Designing a minibinder for a roundworm condensin subunit

The target is a condensin complex subunit 1 C-terminal domain-containing protein from Ascaridoidea, possibly a single domain of it: MFGELGARVGACDCFREQLLVNIVSILLHLNDEEDQVKQMCARCLVLVGDLLNSDTAASLIGRELKADEKCRNYLQFLREFCMILAFSFPDRINYYALNCNNYFKSTSSRIRANAAYMTGFLLGELTAELRSTVSKELIFAGLMLLLKDHDVEVRLSTARAISCLNNYV

The starting binder is a helical protein of 83 residues: PSESNSFIIIIIKFLIEMDFDEETILEIIEALLDVIEEEEFDEAVKLLVQLVKNKGISPEDLIEIIKEYNPEYVDKFIDILQQ

Structure prediction before any mutation:
């Protein structure tokens, strides 16, 4: 009994850690061009989002996703989720920002644009202390390259993301 | 952040908040990036002033907007306008 209970608790902690490690991928693909990918990401958040141990995240997911596992307003959902990530997981903020930066090279223009938006939302309202933890030079270099992206929507999304970053001046 | 990055951030925020159409925003950004890569900040400011004037915003109005967002850049803009 104790071994079986310990194994089940250990599996929940493993699933929670996997969710936290992969949360950027899930959020960026919530607005994928492929409907099956969008639905899979929404279902993932609905089924295991409670592992975040965040009442605000559970409320957001319940309000925006649970009825039909579709996100009606992606950018507003992403913005609110980024505020939750910054509040609930401040020690992971640079990990999330670097994870977004890895998606600046995605073959999907939709995913590159989503990654730019997430970078702006995640980093734009940090306290001065938390801003000091961010790998600013690498992230800004990536954003400057996205301003020259061949896709017009990526360039516009990147400009809008950068407009959130005046506290880094 | 580098001086180039700080300048670009301020200008992009200005362009977004002035509600220029998307094509105009992208054209101004593209032109400024070319000049900034050559580290010609005086020319970048002159180009921005000229492009904003084409939309009916005076250099004086631009200075007031820059004061609101980052007063540390006001002196640089004034110096360039006096050249």

The site is a mostly helical surface running from target E137 to V169; all residues numbered below 100 here belong to the binder. The binder's first helix lays a row of isoleucines against target residues that include F140, M144, I162 and V169. Its second helix covers L147 and L156 and forms salt bridges with K148 and R160. Every structure and outcome here is a computed prediction, untested by experiment.

Each design is made from, and compared with, the best one so far, called the template.

1. What does I25L do in the binder's second helix? Predicted affinity falls sharply. I25 has no lasting contact with the target, and the variant cannot be placed on the site with confidence, so contacts offer no explanation. Leucine branches differently from isoleucine and may disturb the binder's own packing.

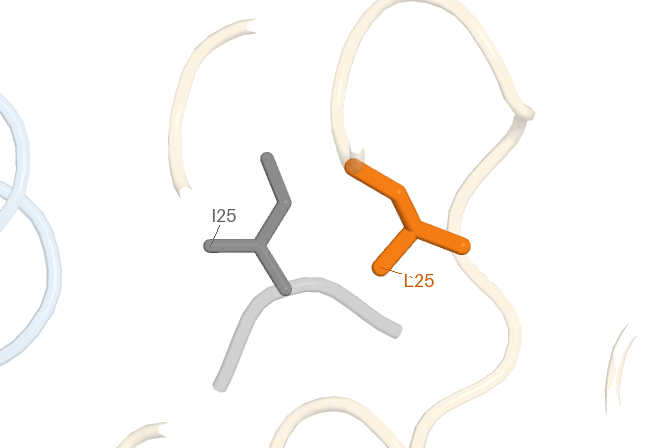
The I25L change, with no target residue near enough to draw; close-ups show old side chains in gray, new ones in orange and target residues in blue. Each close-up shows one of several predicted models, with close polar atoms joined by dashes; the discussion ignores those that don't recur across predictions.

2. How does P1M+K13E+L33I+E37D fare? It is a much poorer predicted binder, with no reliable bound structure. In the template, P1 grazes target E137, K13 rests on S163 and N166, L33 lies against L147 and K148, and E37 pairs with K148. A charge reversal arrives together with reshaped side chains, so no single change can be blamed.

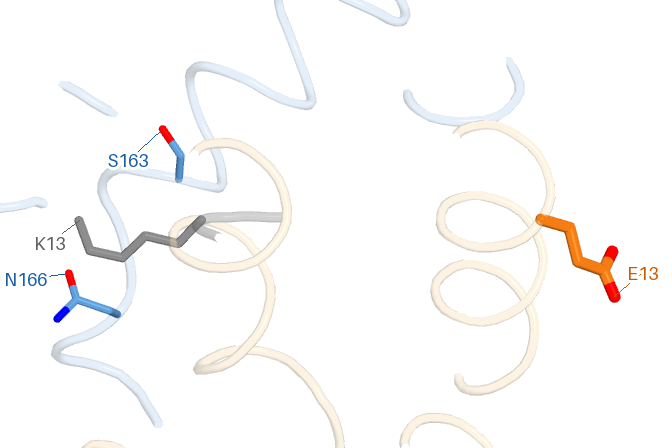
K13E beside target S163 and N166.

3. What follows from E22K, near the start of the second helix? The change is predicted to be strongly deleterious. E22 rests on target L156 and forms a salt bridge with R160. Lysine would put a positive charge beside that arginine, which plausibly explains why the variant finds no convincing position on the target.

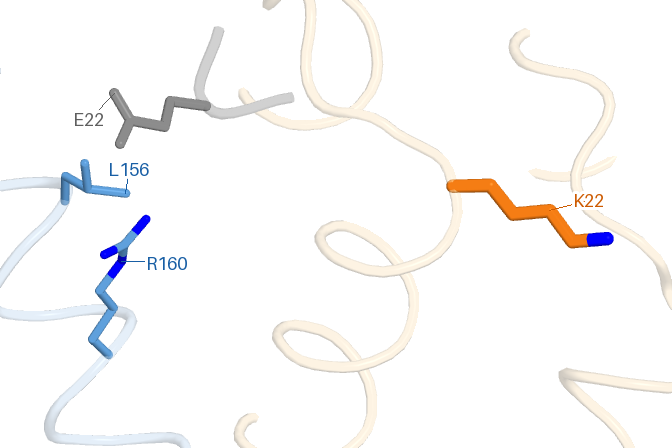
E22K with target L156 and R160.

4. Does S6N, in the first helix, make a difference? It is predicted to be neutral, and the template stays. Asparagine touches target V169 as serine does, although I9 loses its contact with N166. Either small polar side chain seems to fit here.

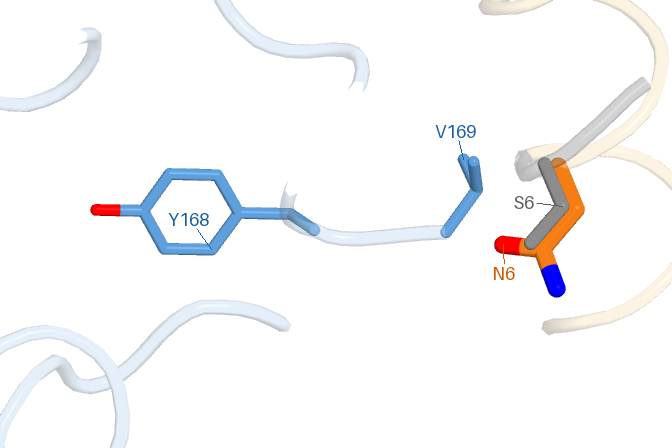
S6N next to target Y168 and V169.

5. What happens with P1L+I29F+L33D+N70R? This design is expected to be a far weaker binder, and its placement is uncertain. In the template, I29 and L33 both cover target L147, N70 touches V169 and P1 is peripheral. Crowding L147 with a ring or facing it with a charged aspartate could each be costly, but these effects are not separated.

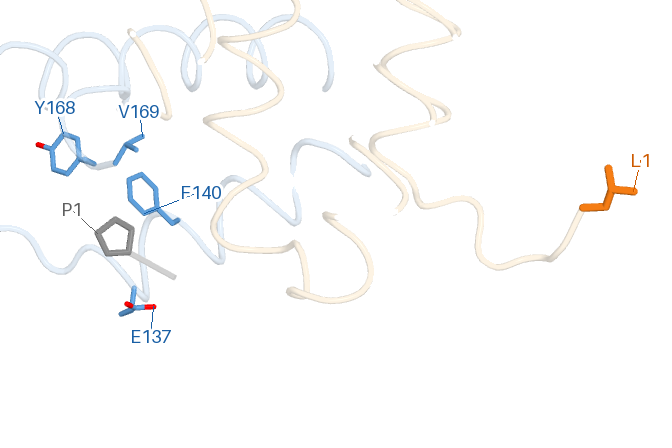
P1L near target E137, F140, Y168 and V169.

6. Where does N5A+I9V+E22S+Y73E lead? Predicted affinity drops steeply, and no dependable complex emerges. Valine shortens I9, which contacts target F140, I162, N166 and V169, while serine removes the charge that pairs with R160. N5 only brushes F140 and M144, and Y73 has no stable target contact. The lost charge and reduced packing are both reasonable suspects.

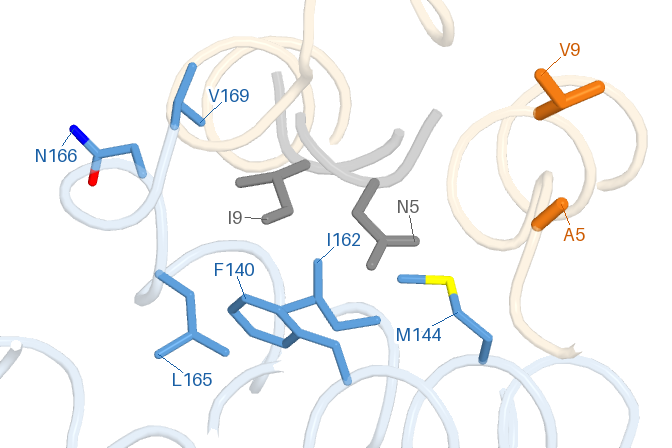
I9V and N5A with target F140, M144, I162, L165, N166 and V169.

7. What is the effect of E22D? The result is a much better predicted binder, and it becomes the template. Aspartate keeps both the contact with target L156 and the salt bridge with R160, using a side chain one carbon shorter. Farther away, I9 trades F140 for L165, I29 leaves L147, and both N70 and the backbone of Y69 form hydrogen bonds to N166. The shorter acid may seat the whole binder a little differently, though its own contacts do not explain the size of the gain.

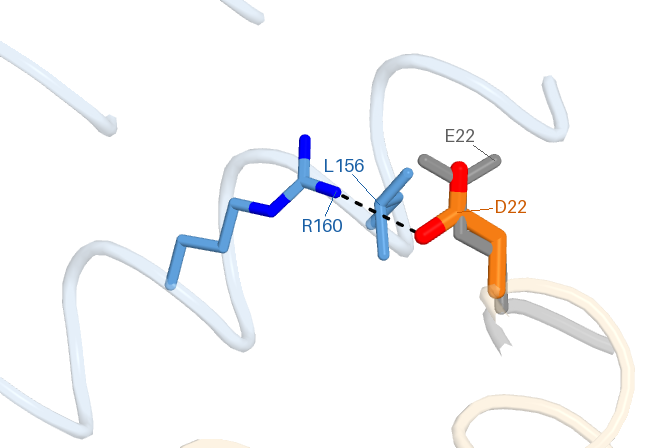
E22D with target L156 and R160.

8. How does P1S+N5Y+I66V+N70W compare? The combination is predicted to be beneficial and is carried forward as the new template. N5 touches only target F140, whereas the broad ring of Y5 reaches E137, F140 and M144. W70 gives up the asparagine's hydrogen bond to N166 and lies against V169, while S1 and V66 make no persistent target contact.

Elsewhere, I29 returns to L147, L33 reaches M144, and K13 leaves N166 and forms a hydrogen bond to the backbone of S163. Y69 loses its backbone hydrogen bond. Aromatic cover of nonpolar surface is a plausible source of the gain, but no change is tested alone.

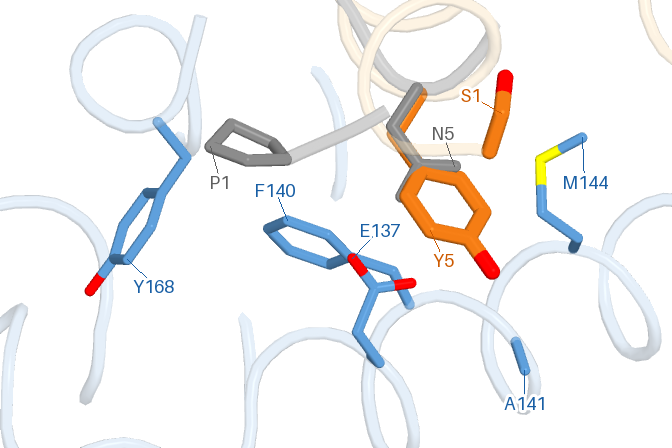
N5Y and P1S near target E137, F140, A141, M144 and Y168.

9. What comes of I10P+I16V+E37V+Y69L? Predicted affinity falls a long way, with no trustworthy binding position. In the template, I10 touches target V169, I16 skims R160 and S163, E37 meets M144 and K148, and Y69 rests on N166. Proline lacks the backbone hydrogen that a helix needs, so I10P may distort the first helix, though the other changes could contribute.

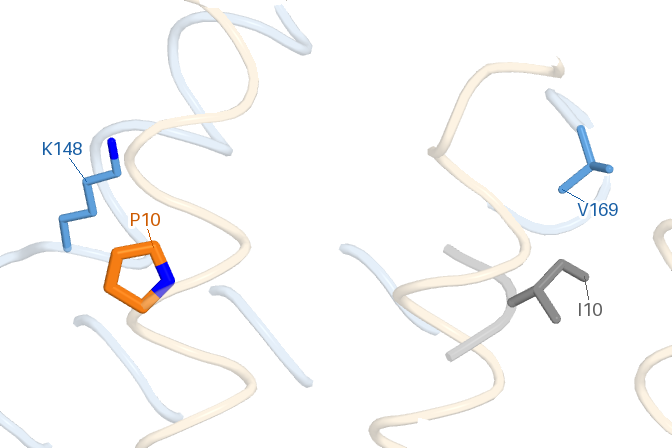
I10P, with target K148 and V169 drawn.

10. What does Y5K+I9V+I12V+Y69F bring? The design is expected to be a much weaker binder. K5 gains a salt bridge with target E137 but gives up the tyrosine's packing on F140 and M144. V9 touches F140 instead of L165, V12 no longer reaches L147, and F69 loses N166. I10, I29 and L33 also shed nonpolar contacts. The new charge pair apparently cannot make up for thinner packing across the site.

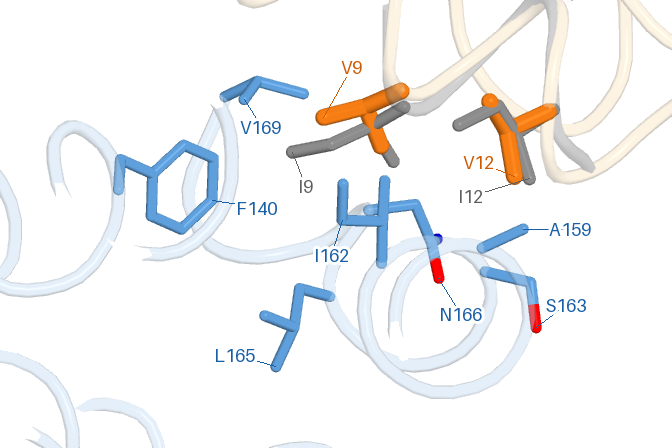
I9V and I12V against target F140, A159, I162, S163, L165, N166 and V169.

11. Does E40Q, in a binder loop, matter? Predicted affinity is essentially unchanged, so the template is kept. Neither side chain holds a contact with the target, which suggests that this charge has little role at the interface.

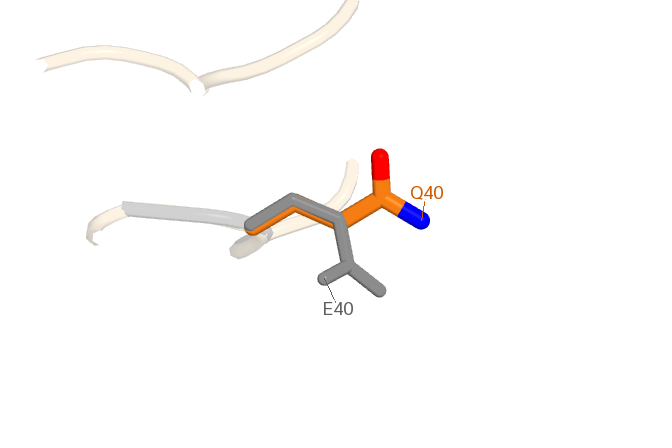
E40Q, with no target residue within drawing distance.

12. How does the second helix take L26V? The change is predicted to be highly deleterious. L26 lies against target R155 and L156, whereas valine touches V152 and L156. E30 gains a salt bridge with R155, but that does not rescue the design. Leucine's longer reach probably fills this spot better, and valine is also less suited to helices.

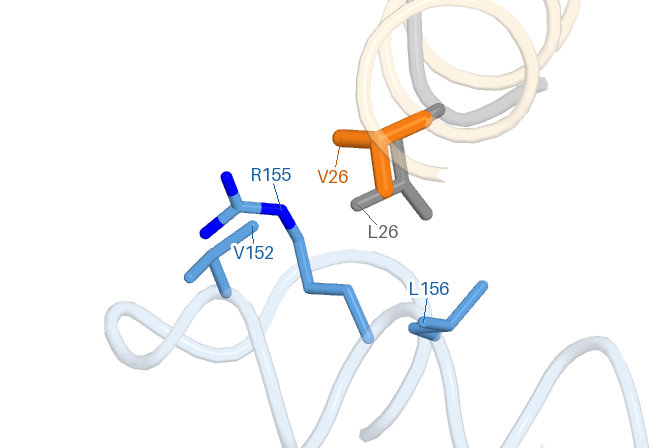
L26V among target V152, R155 and L156.

13. What is the result of Y5Q+K13E+I16V+E37Q? It is a far poorer predicted binder. Q5 keeps target F140 and M144 but loses E137. E13 touches N166 and lacks the lysine's hydrogen bond to the S163 backbone, V16 rests on S163, and Q37 forms a hydrogen bond to K148. E30 and D34 gain salt bridges with R155 and K148, while L33 loses M144, Y69 loses N166 and W70 loses V169. Once more, new charge pairs accompany lost packing, and the cause cannot be pinned on one change.

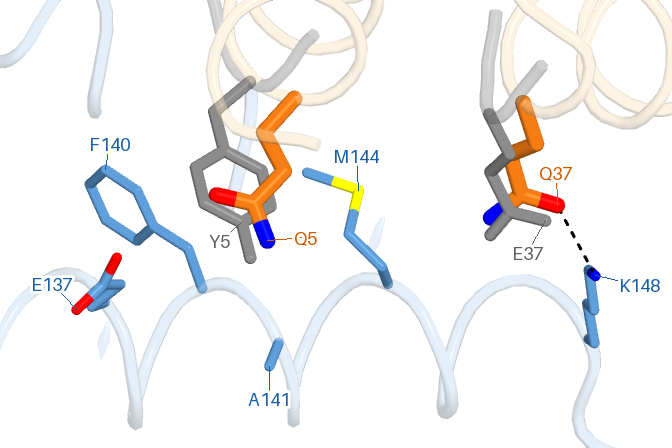
Y5Q and E37Q with target E137, F140, A141, M144 and K148.

14. What does E37Q do alone? It is predicted to be neutral and is not adopted. Glutamine gives up the contact with target M144 and replaces the salt bridge to K148 with a hydrogen bond. Nearby D34 now pairs with K148, perhaps compensating. The loss in design 13 therefore probably involves its other changes.

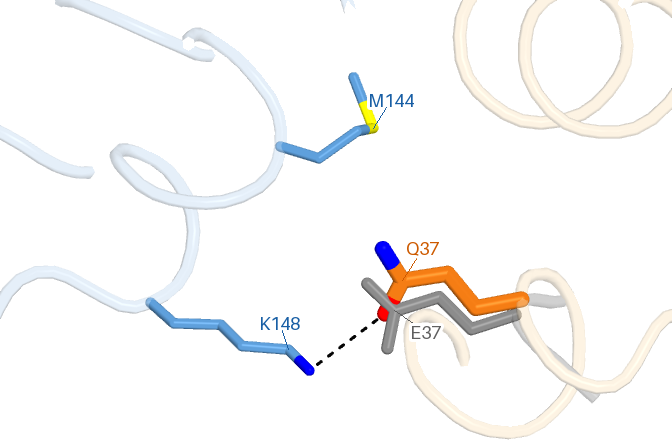
E37Q beside target M144 and K148.

15. What about I9W, in the first helix? Predicted affinity falls markedly. Tryptophan keeps target I162, L165 and V169, adds F140 and M144, and loses N166. Y5 gains a hydrogen bond to the backbone of A141 and K13 touches N166, but I12 leaves S163, I29 leaves L147 and W70 leaves V169. The large ring may wedge the surfaces apart, gaining contacts at its neighbours' expense.

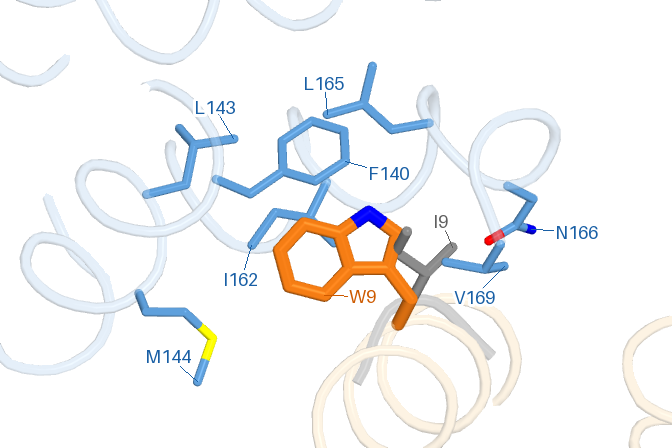
I9W amid target F140, L143, M144, I162, L165, N166 and V169.

16. How does E37D perform alone? It is expected to bind about as well as the template, which stays. Aspartate retains the salt bridge with target K148, although both it and L33 lose touch with M144. Side-chain length appears to matter much less here than at position 22.

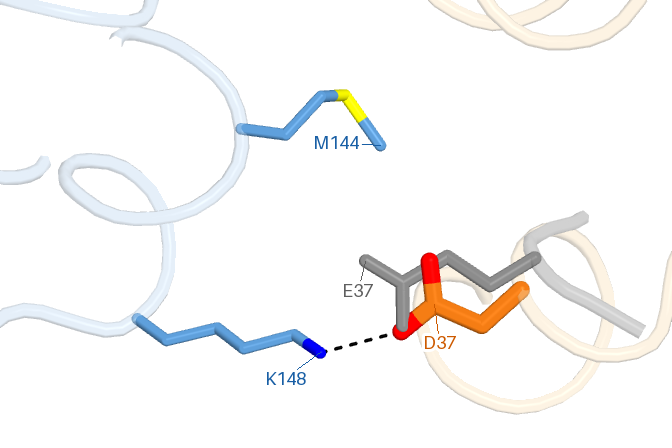
E37D beside target M144 and K148.

17. What does E37K do? Predicted affinity holds about level, and the template is retained. K37 still rests on target M144 but brings a like charge close to K148, which pairs with D34 instead. That alternative partner may explain why reversing the charge is tolerated here and not at position 22.

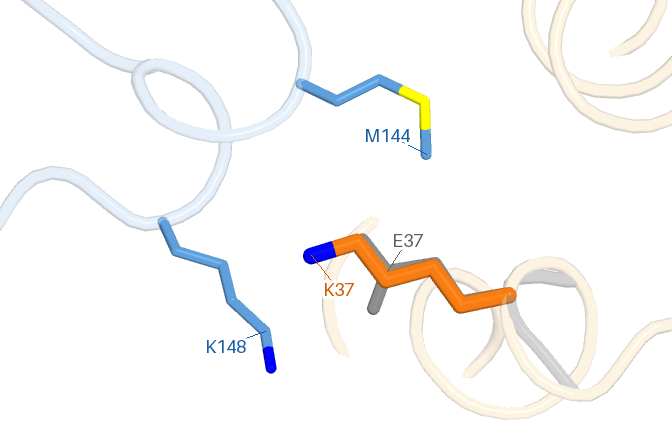
E37K beside target M144 and K148.

The best overall is design 8, which carries P1S+N5Y+E22D+I66V+N70W relative to the start. It is a much better predicted binder than the starting design, and its interface is modelled with confidence.

Its sequence is: SSESYSFIIIIIKFLIEMDFDDETILEIIEALLDVIEEEEFDEAVKLLVQLVKNKGISPEDLIEIVKEYWPEYVDKFIDILQQ

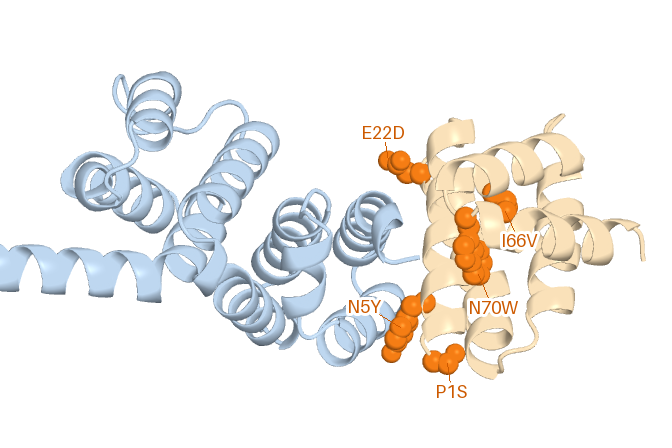
The final complex, with the target in pale blue, the binder in pale orange and side chains that differ from the start as orange spheres.

For this target, the predictions favor a close-fitting nonpolar interface with a well-placed acid beside R160. Binder position 22 does best with aspartate, ahead of glutamate, and poorly with lysine. In the first helix, I8, I9, I10 and I12 cover target M144, L147, I162, L165 and V169, and position 9 prefers isoleucine to bulky tryptophan. In the second, position 26 prefers leucine to valine against R155 and L156, while I29 and L33 cover L147. Y5 over F140 and M144, W70 against V169, and K13 at S163 all belong to the best design, though none is tested separately.

The predictions leave room at positions 6 and 40, and at 37, where D34 can step in to pair with target K148. They argue against a positive charge facing R160, trading nonpolar packing for extra salt bridges, and, less directly, proline within the first helix. They also favor keeping I25, where even leucine is costly despite the isoleucine having no steady contact with the target.